Mutating a Minibinder Against an Ilumatobacter Lipid Transport Protein

A proline near the start of a helix lies in the middle of this largely hydrophobic site, with a pair of arginines farther along. The target is a polyketide cyclase/dehydrase/lipid transport protein from Ilumatobacter, and the binder is a helical protein of 82 residues.

Target sequence: MKPWWVEREIAAPAGEAWALLVDVERWPAWGPSVSDAGLDGDAFGLGATGWVRTAVGVRVPFEITSFEDGEEWGWKVAGIPATDHRVRPVTDDRCVVGFGVPPLVAPYALVCRRALATIDGLLTG

Starting binder: MRERIEELIEEITEIAREVHRRSLAAARRHGMQNPGALRLILKLVLYVVKDDEEELRELLRMLKGVKRMAKRIYDRYFGRWR

Backbone model:
Amino acid sequence: MKPWWVEREIAAPAGEAWALLVDVERWPAWGPSVSDAGLDGDAFGLGATGWVRTAVGVRVPFEITSFEDGEEWGWKVAGIPATDHRVRPVTDDRCVVGFGVPPLVAPYALVCRRALATIDGLLTG
Amino acid sequence: MRERIEELIEEITEIAREVHRRSLAAARRHGMQNPGALRLILKLVLYVVKDDEEELRELLRMLKGVKRMAKRIYDRYFGRWR
Repeated sequence: MKPWWVEREIAAPAGEAWALLVDVERWPAWGPSVSDAGLDGDAFGLGATGWVRTAVGVRVPFEITSFEDGEEWGWKVAGIPATDHRVRPVTDDRCVVGFGVPPLVAPYALVCRRALATIDGLLTG
Repeated sequence: MRERIEELIEEITEIAREVHRRSLAAARRHGMQNPGALRLILKLVLYVVKDDEEELRELLRMLKGVKRMAKRIYDRYFGRWR
């Protein structure tokens, strides 16, 4: 199945948006479903593992299953393929940030939309 | 206002329970190893949007669509007399 993409154009450089997406310690600041998160190792990239504590208190493991530095990454959460994440430059000072939502969990697109609004505020505020 | 939001949340919760039950059977047939994850995802979505009537209506609409899709998948692959 093809993911459902939720996107937002943001008046910020793509590199700044990317840095926000790959810094696990900052996920709680923009991910309304995330209360805490951490890496098991030192580097975020293909094969990296870690954990997320959800906003309702449940702790789940994750593994990064695809990674194109500066462009896109995807993961499994609790063994389930989860969202994809991408950034595409528009100009030096603008980008499009997107979350790819698996169709079986399509309602999660609402969480992604709120996350994009928060990311916009963090990057442009 | 608050009564309307509470009614939406009750309706969403009922449909989410039904969607979870129907999707669980289909997910296990397709090799999903953590069928409880869908229930957790739906709880998280509701938690995030529970204070916004417009988003609750959007969630309700999405869940009704997912429920129809799950029923059609079940009937096609698990219905024995068609």

All structures and binding effects here are computed, and none is measured. Each trial mutates the reference, meaning the best binder so far.

Trial 1. L42W replaces a helix 3 leucine that rests on target P107. The mutation is predicted to help binding and enters the reference. The tryptophan finds no lasting contact, but binder L38, V49 and L63 now reach target I80, L110 and P107, respectively. Other contacts lapse, so the benefit may come from a resettling of the interface.

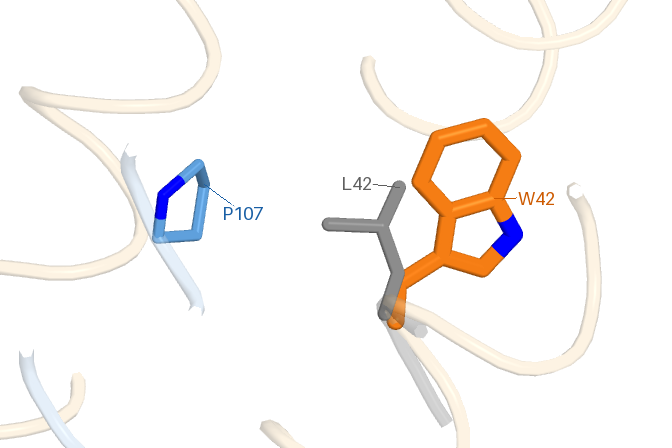
L42W beside target P107, with the old side chain gray, the new one orange and target residues blue. Throughout, dashed lines are the polar contacts of just the one model drawn; only those that persist from model to model count as bonds in the text.

Trial 2. E55L and L59M alter helix 4, where E55 forms salt bridges with target R113 and R114 and L59 lies against target P107. This binder is modelled to engage more tightly than the reference, and both mutations are kept. L55 grazes target L110 and R113, and M59 grazes target P107 and L110. Exposed salt bridges compete with water, which may make them dispensable here.

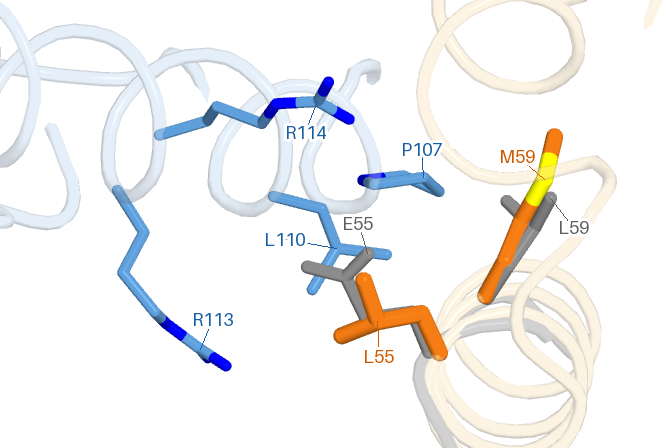
E55L and L59M near target P107, L110, R113 and R114.

Trial 3. M69S, R76I and Y77F change helix 4. M69 touches target P103 and R76 touches target M1, while Y77 contacts target I80, P81, P102 and L104 and hydrogen-bonds to the P81 backbone. In silico, the set should lower affinity, so it is dropped. I76 keeps its contact, but S69 has none and F77, lacking the hydroxyl, loses target P81. Either loss could be responsible.

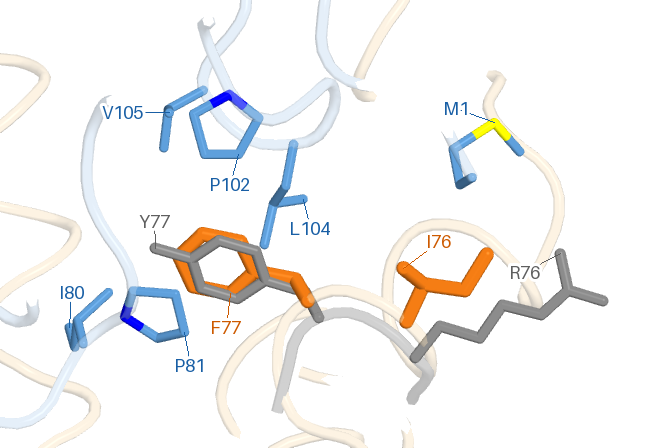
Y77F and R76I with target M1, I80, P81, P102 and L104.

Trial 4. Q33H changes a loop residue with no stable hold on the target. We would expect weaker binding than the reference's, and glutamine stays. Histidine makes no lasting contact either. Binder N34 gains a backbone hydrogen bond to target A78 while binder Y77 leaves target P81, but these shifts do not clearly explain the result.

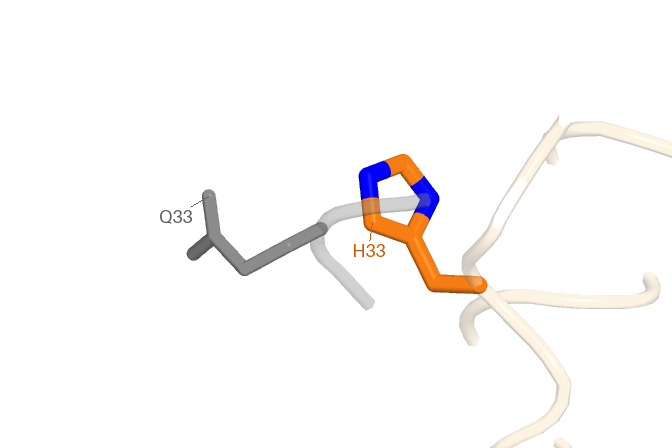
Q33H, with the old binder overlaid on the new pose and no target residue close enough to show.

Trial 5. H20K alters a helix 1 position away from the interface. The variant roughly ties with the reference on predicted affinity and is not adopted. Lysine also stays clear of the target, which probably explains the tolerance.

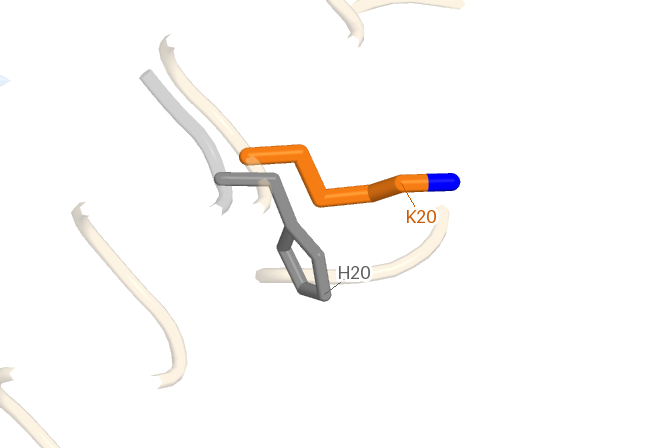
H20K, with no target residue close enough to show.

Trial 6. L44Y enlarges a helix 3 leucine seated against target S33, T54 and V56. The mutation greatly destabilizes the modelled complex and is discarded. Tyrosine hydrogen-bonds to the target P32 backbone and reaches target A55, Y108 and V111, but abandons T54 and V56. Binder A37, L40 and V45 also lose contacts, suggesting that the ring displaces the helix.

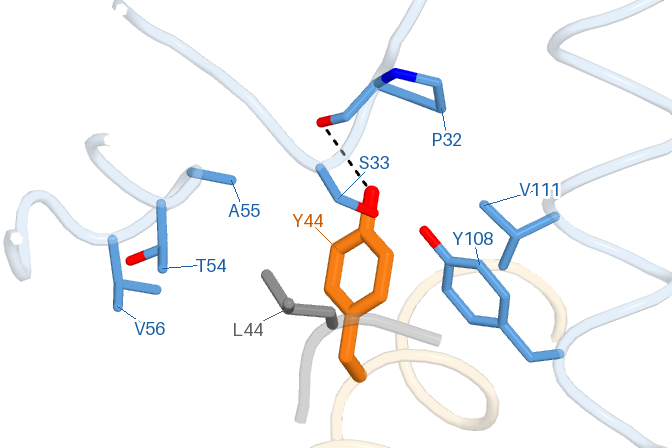
L44Y among target P32, S33, T54, A55, V56, Y108 and V111.

Trial 7. K43N, L63F and R76Q replace residues that respectively brush target V56, rest on target P107 and touch target M1. Together they are predicted to hurt binding badly, and none is kept. N43 loses its faint contact, while F63 and Q76 keep their partners. The contacts do not account for so large an effect.

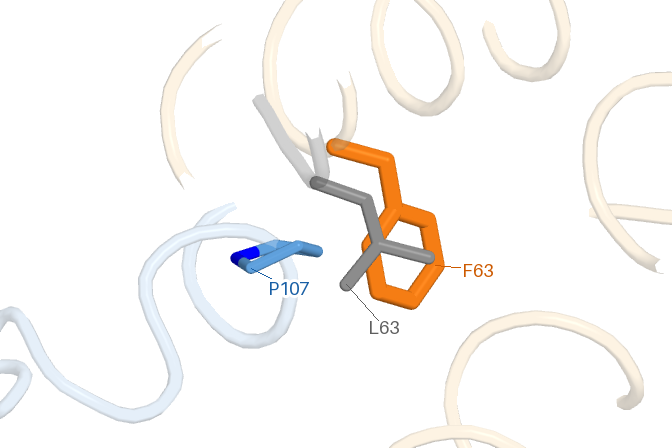
L63F beside target P107.

Trial 8. W42M, L44W and E58L arrive together. In the reference, W42 now lies on target V105 and P107, L44 meets target S33, T54 and V56, and E58 contacts target L110 and pairs with R113. The variant is computed to bind far less tightly and is rejected. M42 keeps its partners, L58 loses the salt bridge, and W44 leaves target T54 and V56 despite hydrogen-bonding to target S33. The resemblance to trial 6 implicates bulk at position 44, without isolating it.

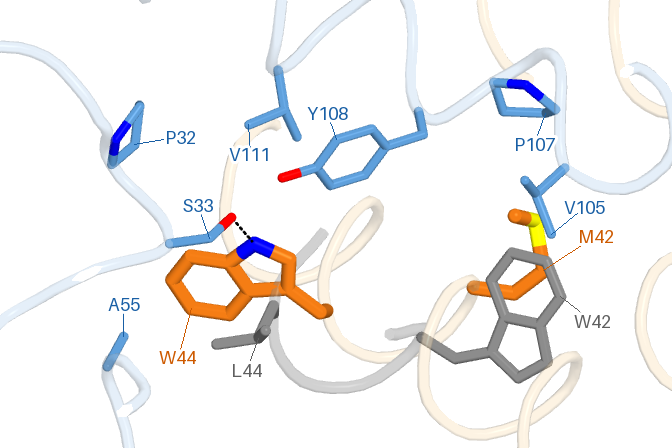
L44W and W42M near target P32, S33, A55, V105 and P107.

Trial 9. I73A and Y77S shorten helix 4 residues that touch target M1 and the target's I80, P81, P102 and L104 patch, respectively. In silico, the pair should reduce affinity, and the reference stands. Both new side chains lose contact, and binder Y74 and F78 leave target L104. Small residues probably cannot span the gap.

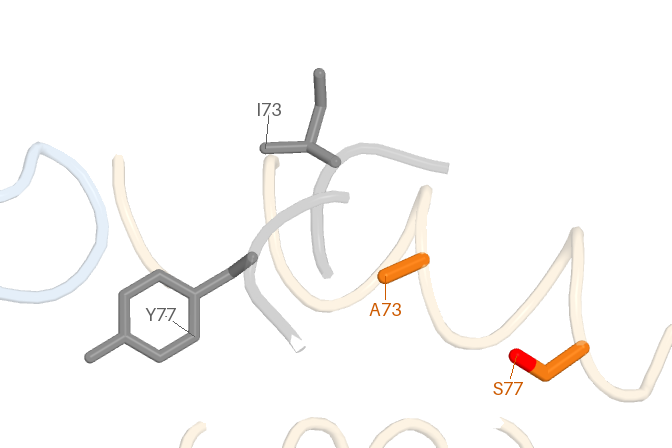
Y77S and I73A, with the old binder overlaid on the new pose and no target residue close enough to show.

Trial 10. E58D shortens the glutamate that lies on target L110 and pairs with target R113. Expected binding is on par with the reference's, which is retained. Aspartate keeps L110 but loses the salt bridge, so that bridge probably contributes little.

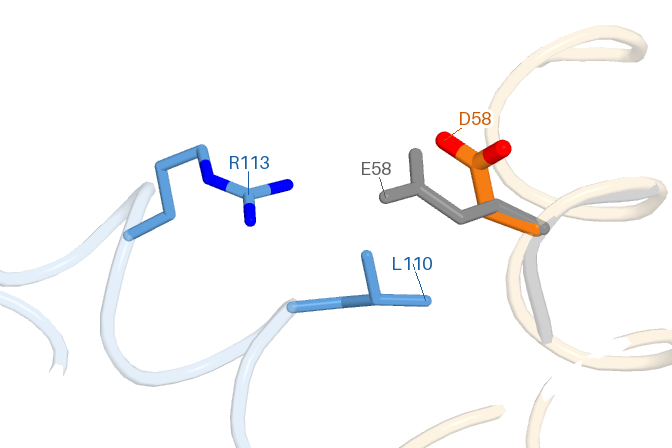
E58D with target L110 and R113.

Trial 11. G31S changes a loop glycine with no firm contact, and M59L replaces the methionine grazing target P107 and L110. The variant loses heavily on predicted affinity and is dropped. S31 remains free and L59 contacts both partners, but binder A37 and L38 leave target I80, and binder W42 leaves target V105. The cost may lie in this loosening of helix 3.

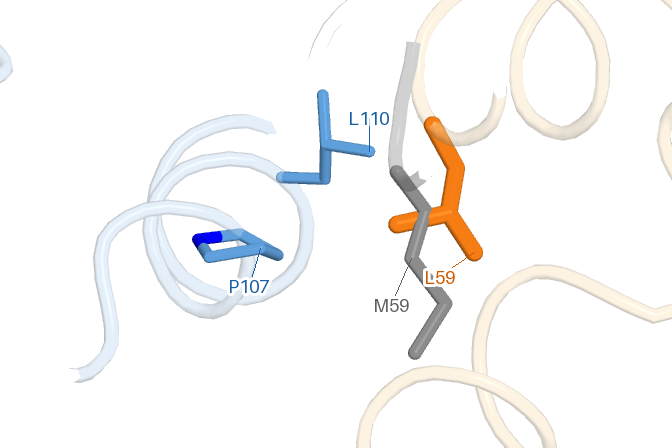
M59L with target P107 and L110.

Trial 12. I73V and R76L alter residues touching target M1, and R82K alters the binder's free terminal residue. The modelled complex is about as stable as before, and the set is not carried forward. V73 only brushes M1, L76 keeps it, and K82 stays free. This edge of the site appears permissive.

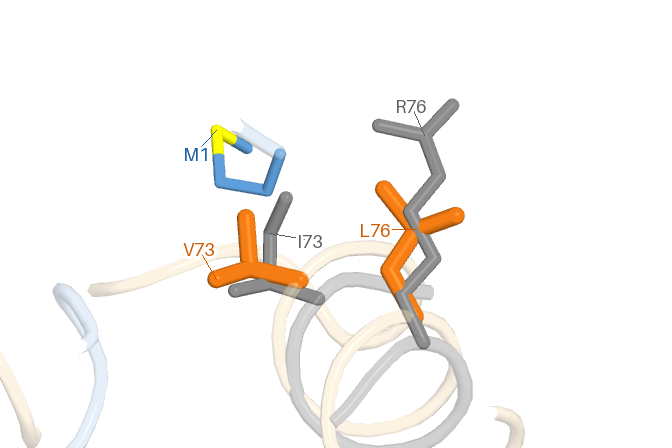
R76L and I73V beside target M1.

Trial 13. A37S and L38H replace helix 3 residues on target I80, while E58S replaces the partner of target L110 and R113. The set looks neutral for predicted binding, so the reference remains. S37 grazes target A78 and I80, H38 keeps I80, and S58 keeps L110 without a salt bridge. These positions may be exposed enough to accept polar groups.

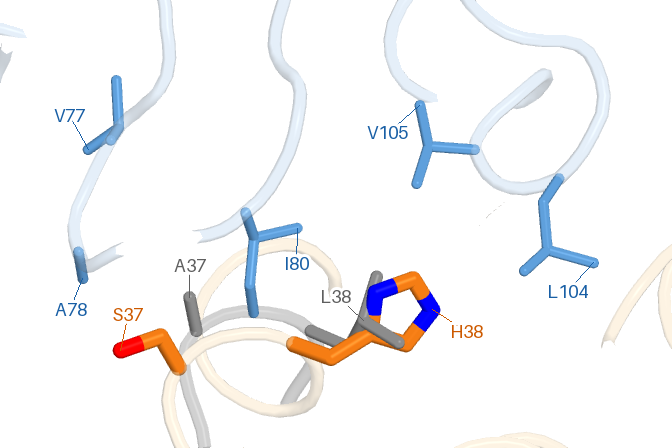
L38H and A37S near target V77, A78, I80, L104 and V105.

Trial 14. G31S again replaces the free glycine, and L55E replaces the leucine skimming target L110 and R113. This binder is modelled to engage less tightly and is set aside. S31 stays free and E55 recovers its bridges to target R113 and R114, yet binder M32, L38 and Y77 lose target I80. Charge pairing at one end may compromise packing at the other.

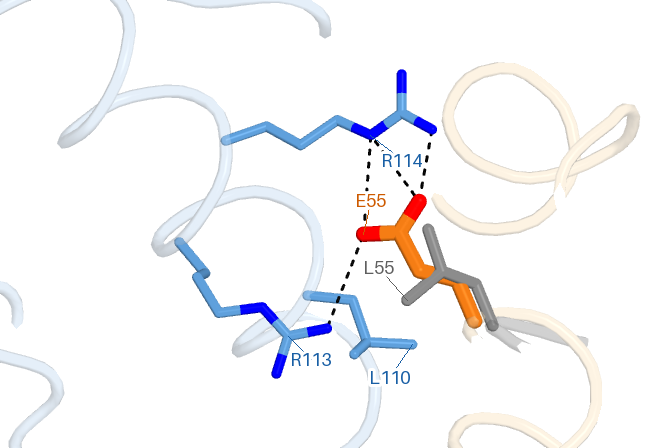
L55E with target L110, R113 and R114.

Trial 15. M59L alone replaces the methionine that lightly touches target P107 and L110. In silico, it should lower affinity, so methionine stays. Leucine contacts only P107, and binder V45 loses target V111. The flexible, unbranched methionine may let the helices seat better.

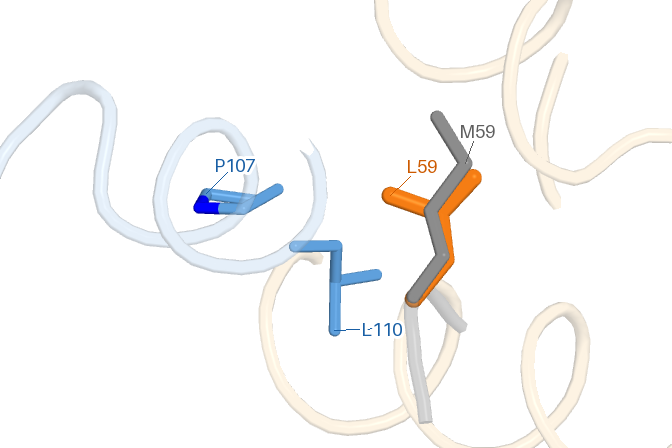
M59L near target P107 and L110.

Trial 16. G31S alone replaces the loop glycine, which lacks a target partner. We would expect binding to match the reference's, and the mutation is not adopted. Serine remains free. This points to M59L and L55E as the main liabilities in trials 11 and 14, although the larger loss in trial 11 suggests that effects do not simply add.

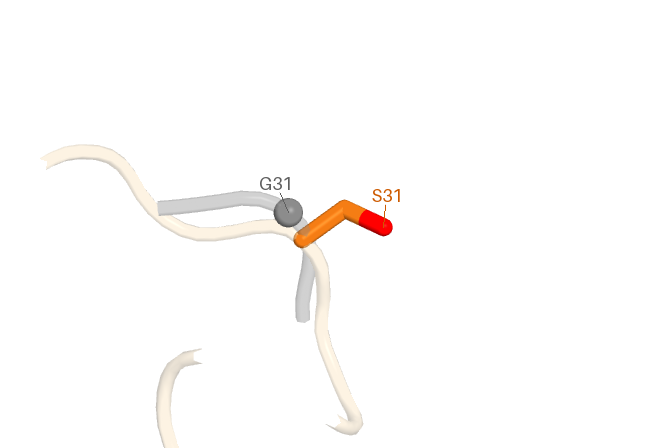
G31S, with no target residue close enough to show.

Trial 17. L63V shortens a residue on target P107, and Y77E replaces the ring on target I80, P81, P102 and L104. The variant loses to the reference on computed affinity and is discarded. V63 scarcely reaches P107, and E77 detaches. A carboxylate probably suits that nonpolar patch poorly, though either mutation could contribute.

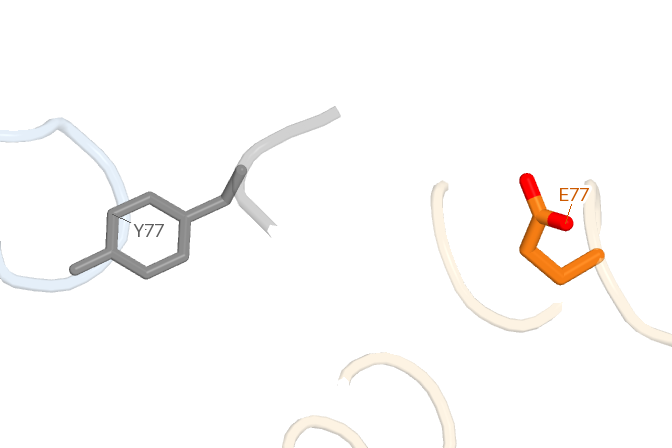
Y77E, with the old binder overlaid on the new pose and no target residue close enough to show.

Trial 18. L24P in helix 2 and G31S in the loop change residues without lasting contacts, while I41F enlarges a helix 3 residue on target V105 and Y108. The set stabilizes the modelled complex and becomes the reference. F41 keeps both partners and adds target V77 and I80. P24 stays free, S31 brushes target I80, P81 and L104, and binder Q33 hydrogen-bonds to the target G79 backbone. The ring plausibly fills a hydrophobic recess, but a reshaped loop may share the credit.

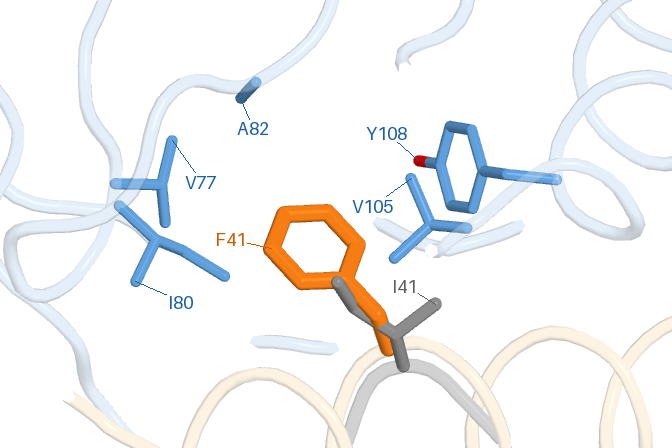
I41F among target V77, I80, A82, V105 and Y108.

The best design overall carries L24P, G31S, I41F, W42 in place of leucine, E55L and L59M. It is predicted to bind far better than the starting binder, with a confidently modelled interface.

Final binder: MRERIEELIEEITEIAREVHRRSPAAARRHSMQNPGALRLFWKLVLYVVKDDEELLREMLRMLKGVKRMAKRIYDRYFGRWR

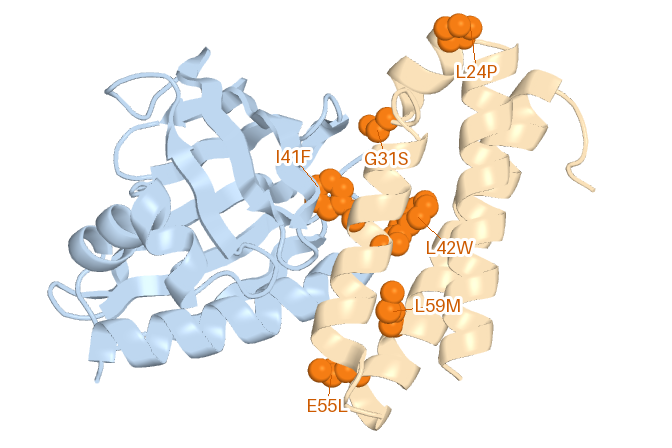
The final complex, with the target pale blue, the binder pale orange and side chains that differ from the start as orange spheres.

The predictions favor a hydrophobic interface carried by binder helices 3 and 4. Helix 3 supplies phenylalanine at 41 against target V77, I80, V105 and Y108, tryptophan at 42 on target P107 with a hydrogen bond to the L104 backbone, and leucine at 44 against target S33, T54 and V56. Valines at 45 and 48 cover target V111. On helix 4, nonpolar M62, L63, V66 and M69 line the target stretch from P103 to L110, while binder loop residues Q33 and N34 hydrogen-bond to the backbone of target G79 and A78.

The models also prefer methionine to leucine at binder position 59 and, less certainly, leucine to glutamate at 55. Tyrosine is the safer choice at 77, although it is always replaced alongside other mutations and shows no steady contact in the final model. The predictions argue against large aromatics at 44, histidine at 33, and relying on salt bridges to target R113 and R114.